# A nanobody against a HigB family toxin

An asparagine sits on a helix of our target, near a cluster of leucines, offering an amide that can both give and take hydrogen bonds. The target is a type II toxin-antitoxin system HigB family toxin from Cyanophyceae, and the binder is a nanobody. Nothing here was measured: structures and effects on binding are all computed predictions.

Target sequence: MKVIGIENLTEFSKIHPDSEISLNVWLQTAQKEEWKHIIDVREVYPHADFVQGYTVFNIGGNKFRLITKITYKVKTIKIEDVLTHSEYNEDKWKK

Starting nanobody: QVQLQESGGGLVQAGGSLRLSCAASGSIFSTSTIGWYRQAPGKLRELVAAILVIGLEKYADSVKGRFTISRDNAKNTVYLQMNSLKAEDTAVYYCNAQDAVRPKITNYWGQGTQVTVSS

Predicted starting complex, target first:
């Protein structure tokens, strides 16, 4: 998959050093995969959620949430945000 | 097959600068943490600098503020800019590419380039 918005991962990992390995692993995995639909995503990330057109990944166990927009036709993932578990539960990232 | 190629080593005076290059194959470049290690005679190989796939840069304390790692996606090349070189920087410098998931299994080394800092 082509990934856009990688700077969001870089910046979050500077603030939350315990996220750096898990975000690095996620990006490497996503760049190697050719996901065609949500089923393919869940084969690799069984706990990925589809919420209001976003694909949300659990990162570092349950510590972090990676908010993405996946356009399967062009095999592209846009990084929208990275949140702590608390920030995600506040629902402010939703439109 | 050689998948990593170092260049840019040589002899330089103390206080001088050198830029090392590590050319990688495209699939290794985009999917690996790429870094520089060095080994002086009689010493263990040590991490100098690395750049993660997420773009985070890591440095050994001994080189912070003097060395800069960077990535050129157009050339599939990682650079190590070495400024304010000291005699203790004399070593063979190795490029390394590691898989973030399986670093022990998917781990590539270059052949090394000699850096010699004269006083």
């Amino acid at each position: 998959m082509k990934v856009i918005g990688i700077e969001n991962l870089t910046e979050f990992s500077k603030i939350h050093p315990d996220s750096e390995i898990s975000l690095n692993v996620w990006l490497q995995t996503a760049q190697k995969e050719e996901w065609k639909h949500i089923i393919d995503v869940r084969e690799v990330y069984p706990h990925a959620d589809f919420v209001q057109g976003y694909t949300v990944f659990n990162i570092g166990g349950n510590k972090f949430r990676l908010i993405t927009k996946i356009t399967y036709k062009v095999k592209t993932i846009k990084i929208e945000d990275v949140l702590t578990h608390s920030e995600y539960n506040e629902d402010k990232w939703k439109k | 097959q050689v998948q990593l190629q170092e260049s840019g080593g040589g002899l330089v005076q103390a206080g001088g600068s050198l830029r090392l290059s590590c050319a990688a194959s495209g699939s290794i470049f985009s999917t690996s943490t790429i870094g520089w290690y060095r080994q002086a005679p009689g010493k263990l190989r040590e991490l100098v600098a690395a750049i993660l796939v997420i773009g985070l840069e890591k440095y050994a304390d001994s080189v912070k503020g003097r060395f800069t790692i960077s990535r050129d996606n157009a050339k599939n090349t990682v650079y190590l800019q070495m400024n304010s070189l000291k005699a203790e920087d004399t070593a063979v410098y190795y490029c390394n590419a590691q898989d973030a998931v399986r670093p022990k299994i998917t781990n590539y080394w270059g052949q090394g380039t000699q850096v010699t800092v004269s006083s």

Numbering runs sequentially along each chain, with no antibody scheme. Our asparagine is the target's N24, and the nanobody's T33, L52, V53 and I54 surround it. To one side, the binder's CDR2 reaches the target's L9 and E20. To the other, CDR1 and CDR3 meet the target's Q28 and K32.

Every substitution is in the binder. Each step is built on and compared with the current lead, initially this starting design.

## 1. I54D+L56I

With I54D+L56I in CDR2, predicted affinity falls. I54 had nestled against the target's L9, L23, N24 and L27, and L56 against its K14 and E20. Now the model finds no reliable pose. A charge among leucines is a plausible cause, though the substitutions arrive together.

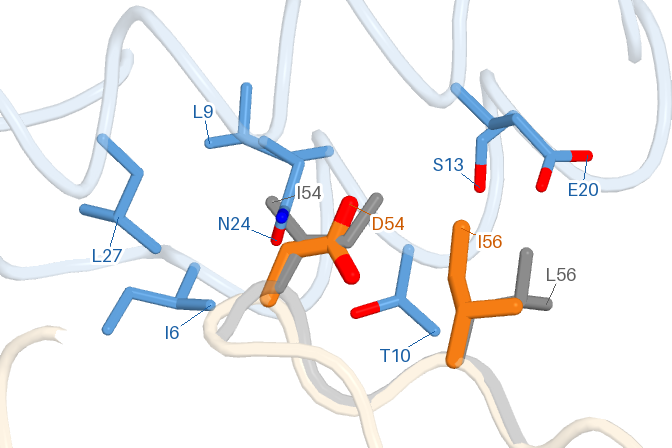
I54D+L56I laid onto the earlier pose near target L9, E20 and L27, with old side chains gray, new ones orange and the target blue. Dashes in these pictures mark polar contacts in a single prediction; the text goes by what most predictions agree on, which may be fewer bonds.

## 2. I54H

I54H alone is less likely to bind, by the model. Again the binder cannot be placed with confidence. Histidine is flat and polar, and presumably suits the target's leucine patch less well than a branched hydrocarbon does.

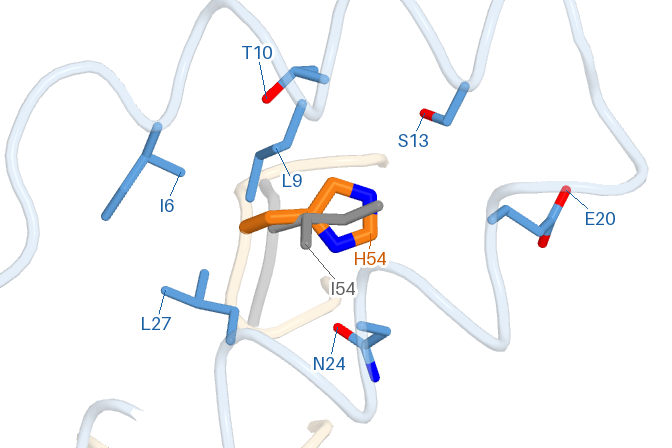
I54H laid onto the earlier pose near target L9, N24 and L27.

## 3. D99G

D99G, in CDR3, is inferior by the score. The aspartate formed a salt bridge with the target's K32, and with glycine the pose becomes uncertain. Glycine removes the whole side chain and frees the backbone, so a looser loop could be the trouble.

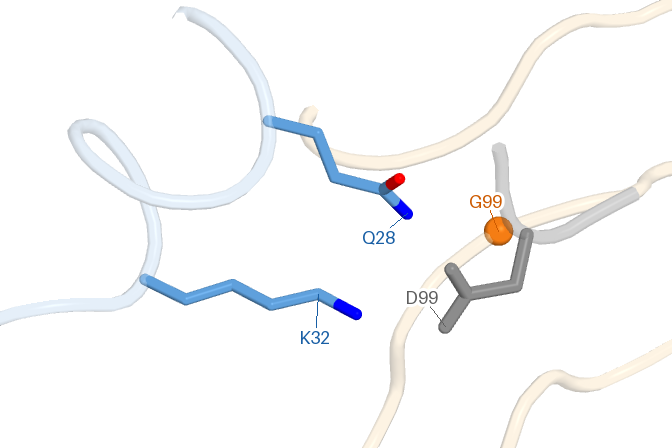
D99G laid onto the earlier pose beside target Q28 and K32.

## 4. L52Y+V101P+I105V

L52Y+V101P+I105V is expected to be a stronger binder, and becomes the current lead. Y52 and P101 inherit their predecessors' contacts with the target's N24 and V25, and position 105 still has no steady partner.

The changes appear nearby. The backbone hydrogen bond to target Q28 passes from binder A100 to Q98, while binder T31 and D99 settle against target Q31 and K32, respectively. Proline may reshape CDR3, but we cannot single it out.

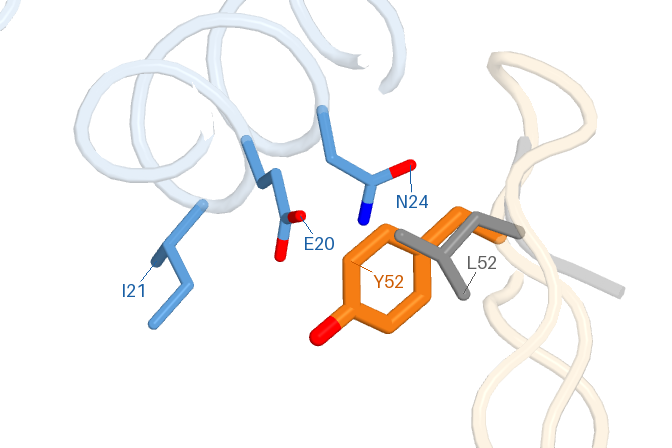
L52Y beside target E20, I21 and N24.

## 5. Y52L

Reverting with Y52L leaves predicted affinity about level. Either side chain rests on the target's N24, so the previous gain probably came from one or both CDR3 substitutions. The current lead keeps its tyrosine.

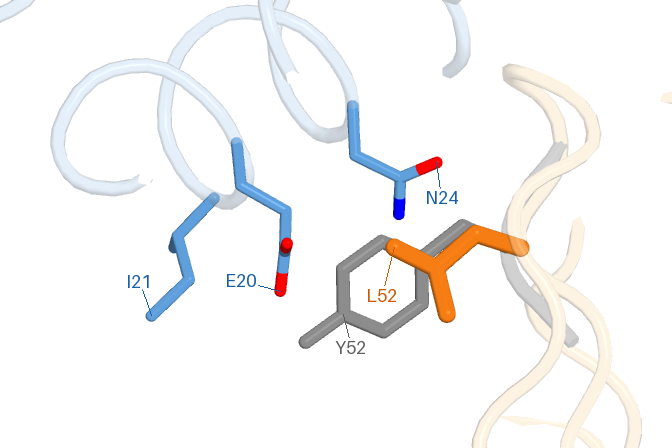
Y52L beside target E20, I21 and N24.

## 6. S32G+I54F

S32G+I54F is far inferior by the score, and yields no dependable pose. The binder's S32, in CDR1, only grazed target Q28, whereas I54 lay against target L9, N24 and L27. Phenylalanine is hydrophobic but may be too bulky here, and glycine could also unsettle CDR1.

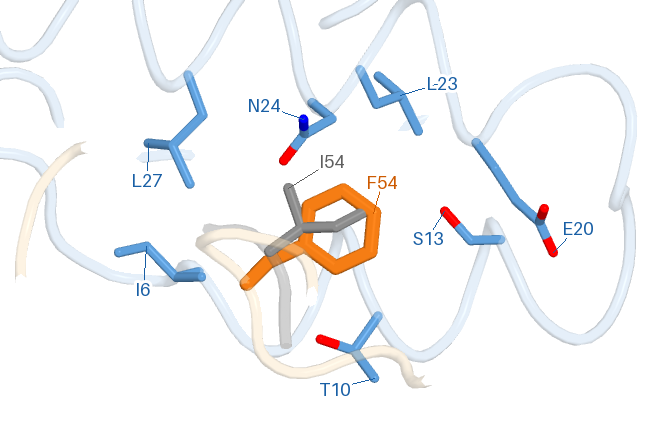
I54F near target L23, N24 and L27.

## 7. I54L+A100Y

Predicted affinity falls sharply for I54L+A100Y. The model cannot settle on a complex. Leucine keeps isoleucine's size but moves its branch, which may matter against the target's leucines. Equally, tyrosine may not fit where the small A100 touched target Q28.

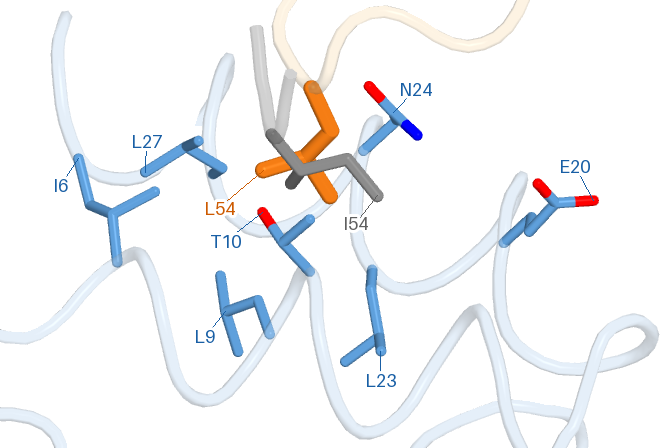
I54L near target L9, L23 and L27.

## 8. T33A+V53T+I54F

T33A+V53T+I54F is much less likely to bind, by the model. All three original residues hydrogen-bonded to the target's N24, V53 and I54 through backbone bonds, and no convincing pose remains. Alanine lacks T33's hydroxyl, threonine puts a polar group near target L27, and phenylalanine adds bulk. Any of these could contribute.

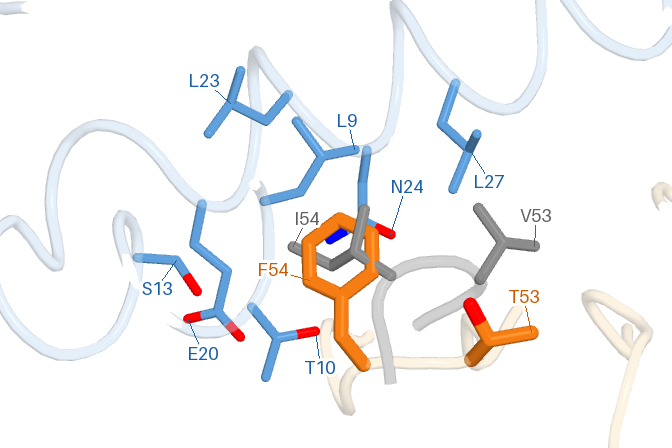
I54F and V53T near target L9, N24 and L27.

## 9. D99Q+R102N

D99Q+R102N comes out about even by the score, so the current lead stays. Q99 only brushes the target's Q28 and K32. N102 gives up the arginine's contacts with target E33 and V44, and binder P101 leaves target V25.

The salt bridges to K32 and E33 thus vanish at little apparent cost. Perhaps they are exposed to water, where charge pairs often add little.

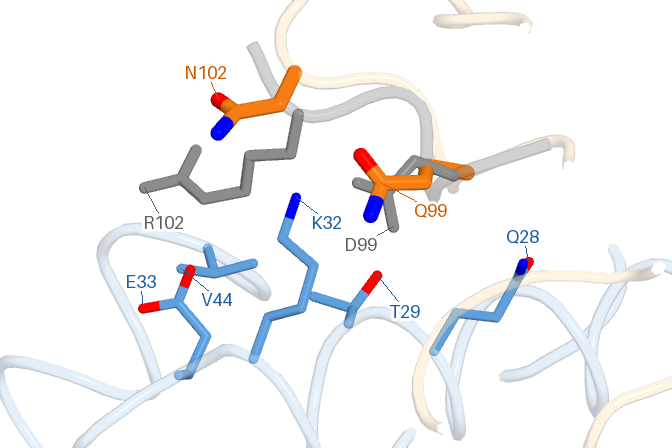
D99Q+R102N near target K32, E33 and V44.

## 10. S32Q+R102W

S32Q+R102W is expected to be a weaker binder. The binder's new Q32 still just skims target Q28. W102 keeps the contact with target V44 but cannot form a salt bridge with E33, and binder T31 and D99 both let go of target K32. Since step 9 tolerated losing those salt bridges, the bulkier side chains may instead be disturbing the loops.

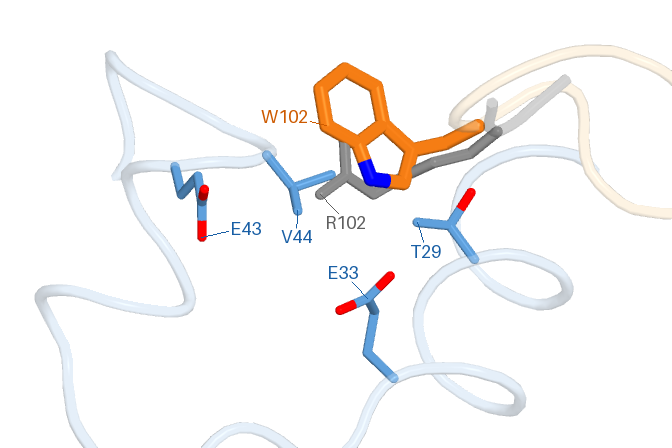
R102W near target E33, E43 and V44.

## 11. T33R+D99N

With T33R+D99N, predicted affinity drops steeply, and no trustworthy pose emerges. The binder's T33 had hydrogen-bonded to target N24, and D99 had paired with target K32. A neutral amide at 99 was tolerated in step 9, so suspicion falls on the long arginine crowding N24, though it is not tested alone.

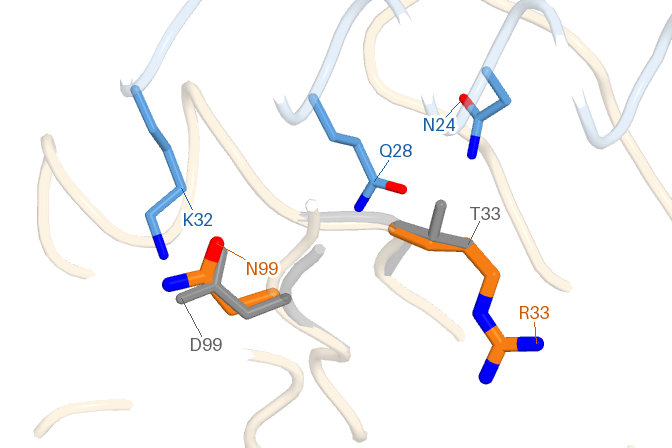
T33R+D99N laid onto the earlier pose near target N24, Q28 and K32.

## 12. P103G

P103G is more likely to bind, by the model, and takes over as the current lead. The proline had no lasting target contact, and glycine only lightly touches target V25.

Its CDR3 neighbours shift, however. R102 gains a backbone hydrogen bond to target T29, P101 moves from target V25 to K32, and A100 eases away from target Q28. Glycine probably permits a loop shape that proline prevented.

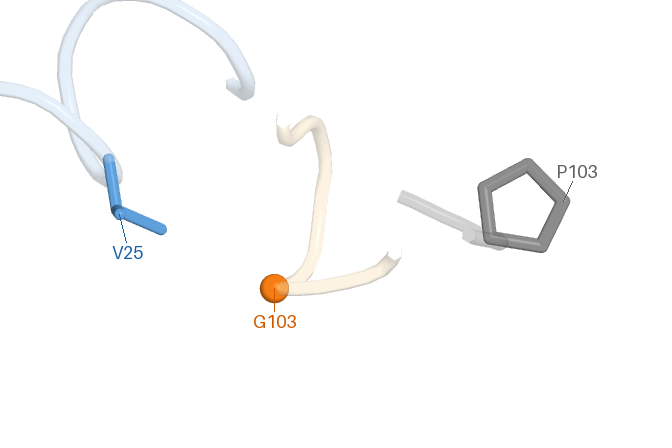
P103G beside target V25, with the old binder laid onto the new pose.

## 13. K58Y+R102Y

K58Y+R102Y is expected to be a much weaker binder. In CDR2, K58 had a salt bridge with the target's E20, while Y58 finds no steady partner. Y102 lies against target T29, E33 and V44, trading the E33 salt bridge for a hydrogen bond. Binder T31 also loses target K32.

With Y102 so well engaged, the missing E20 salt bridge is the likelier cause, though the pair is never separated.

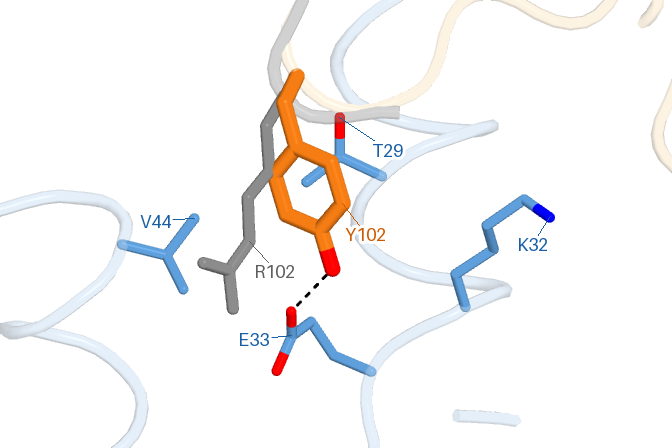
R102Y near target T29, E33 and V44.

## 14. T31N

T31N, in CDR1, is inferior by the score. Asparagine keeps the backbone hydrogen bond to target Q28 and the contact with K32, and turns packing against target Q31 into a hydrogen bond.

CDR3 rearranges too: A100 engages target Q28 and T29 and R102 reaches target E43, but P101 loses target K32 and R102 loses T29 and V44. These trades give no clear explanation, though threonine's branched shape may simply fit better.

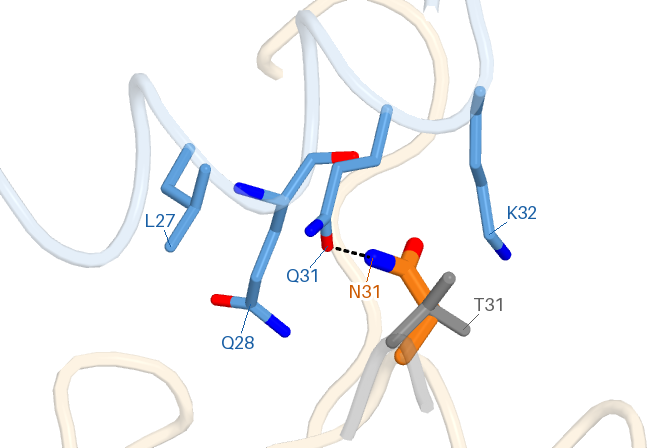
T31N near target Q28, Q31 and K32.

## 15. T31S+L56F

Predicted affinity falls with T31S+L56F. Serine retains the backbone bond to target Q28 but, lacking threonine's methyl, no longer leans on target Q31 and K32. F56 keeps target E20 and loses K14. Packing thins at both positions, and either loss could matter.

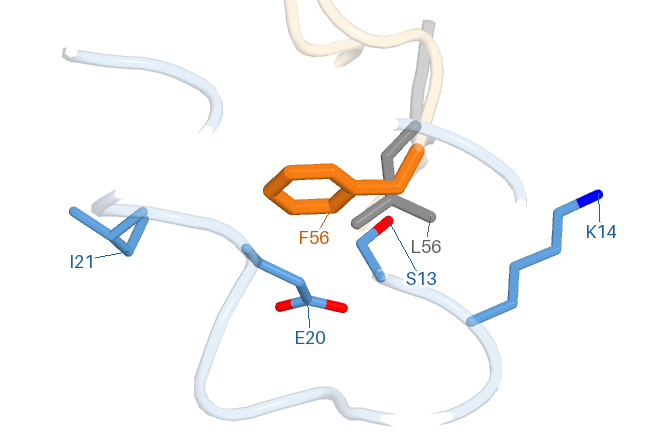
L56F near target K14 and E20.

## 16. I54S+L56H+A100W

I54S+L56H+A100W is far less likely to bind, by the model, and its placement is unresolved. Serine is probably too small and polar to cover the target's leucines. Histidine replaces the leucine that met target K14 and E20, and tryptophan adds bulk where A100 skirted target V25, Q28 and T29. We cannot divide the blame.

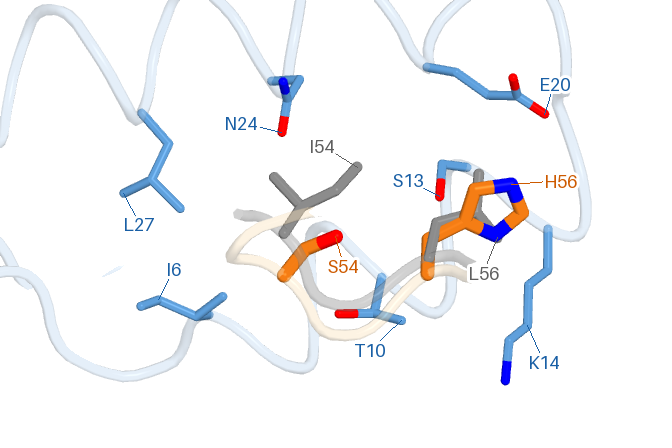
I54S and L56H laid onto the earlier pose near target K14, E20 and L27.

## 17. S32L+I54R+P101T

S32L+I54R+P101T is much inferior by the score. There is no credible pose to inspect. Arginine brings a long, charged chain to the target's leucine patch, a likely mismatch. The variant also removes the proline resting on target K32 and enlarges binder S32, which scarcely met target Q28.

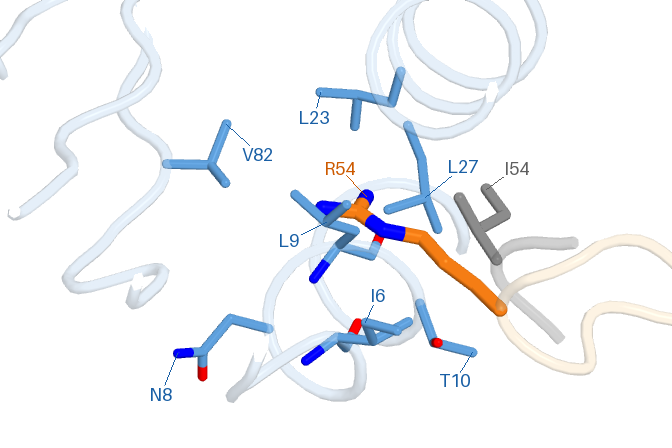
I54R laid onto the earlier pose near target L9, L23 and L27.

## 18. S32L+E57I

With S32L+E57I, predicted affinity rises, giving a new current lead. The binder's L32 hardly reaches target Q28, and position 57 in CDR2 has no steady contact before or after.

Elsewhere, binder S27 gains a hydrogen bond to target K32, Q98 gains one to target Q28, and A100 closes against Q28. Meanwhile P101 leaves target K32 and R102 loses its backbone bond to target T29. The benefit looks indirect, and belongs to the pair. It also suggests S32L was not the main problem in step 17.

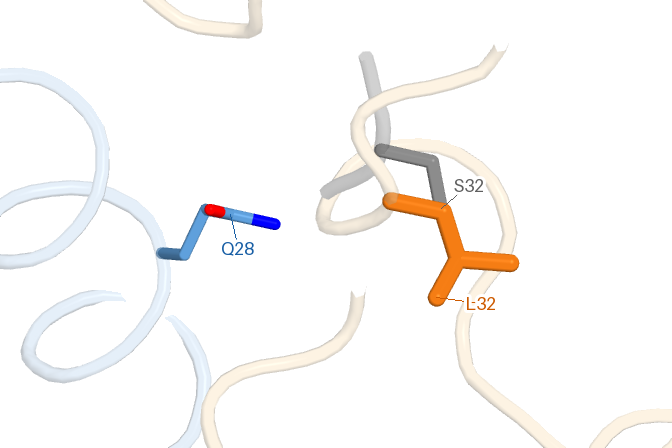
S32L beside target Q28.

## What this target wants

The best design overall carries S32L+L52Y+E57I+V101P+P103G+I105V. It is expected to be a far stronger binder than the start, and its interface is modelled with confidence.

Final nanobody: QVQLQESGGGLVQAGGSLRLSCAASGSIFSTLTIGWYRQAPGKLRELVAAIYVIGLIKYADSVKGRFTISRDNAKNTVYLQMNSLKAEDTAVYYCNAQDAPRGKVTNYWGQGTQVTVSS

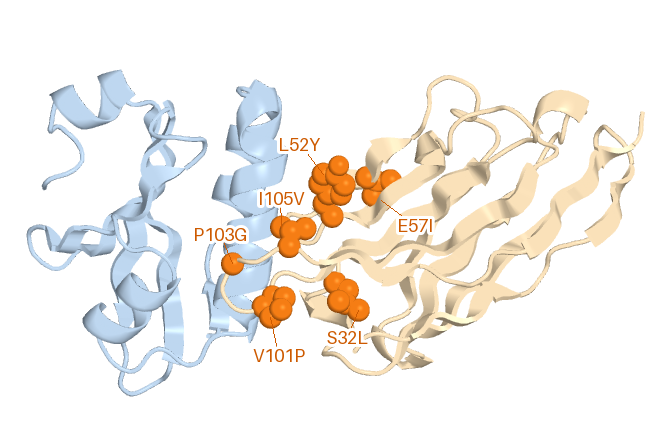
The final complex, with the target pale blue, the binder pale orange and side chains that differ from the start as orange spheres.

The predictions favor a compact, branched hydrophobe at binder position 54, against the target's L9 and L27. Every variant replacing that isoleucine loses ground, although only histidine is tested alone. Around it, they favor keeping the binder's T33 and V53 for their hydrogen bonds to target N24, L56 for packing against target K14 and E20, and K58 for its charge opposite E20. Position 52 accepts leucine or tyrosine.

Further along the helix, they favor threonine at binder 31, bonding to target Q28 and resting on Q31 and K32. In CDR3, loop shape appears to matter more than the salt bridges from D99 and R102. Glycine suits 103, where it ends up with a backbone bond to target T29, but not 99.

Avoid charged, polar or aromatic side chains at binder 54, and be wary of bulk at 33, 100 and 102, though that evidence comes from combined substitutions. The predicted gains come from positions with little direct contact, while the core around the target's N24 stays intact.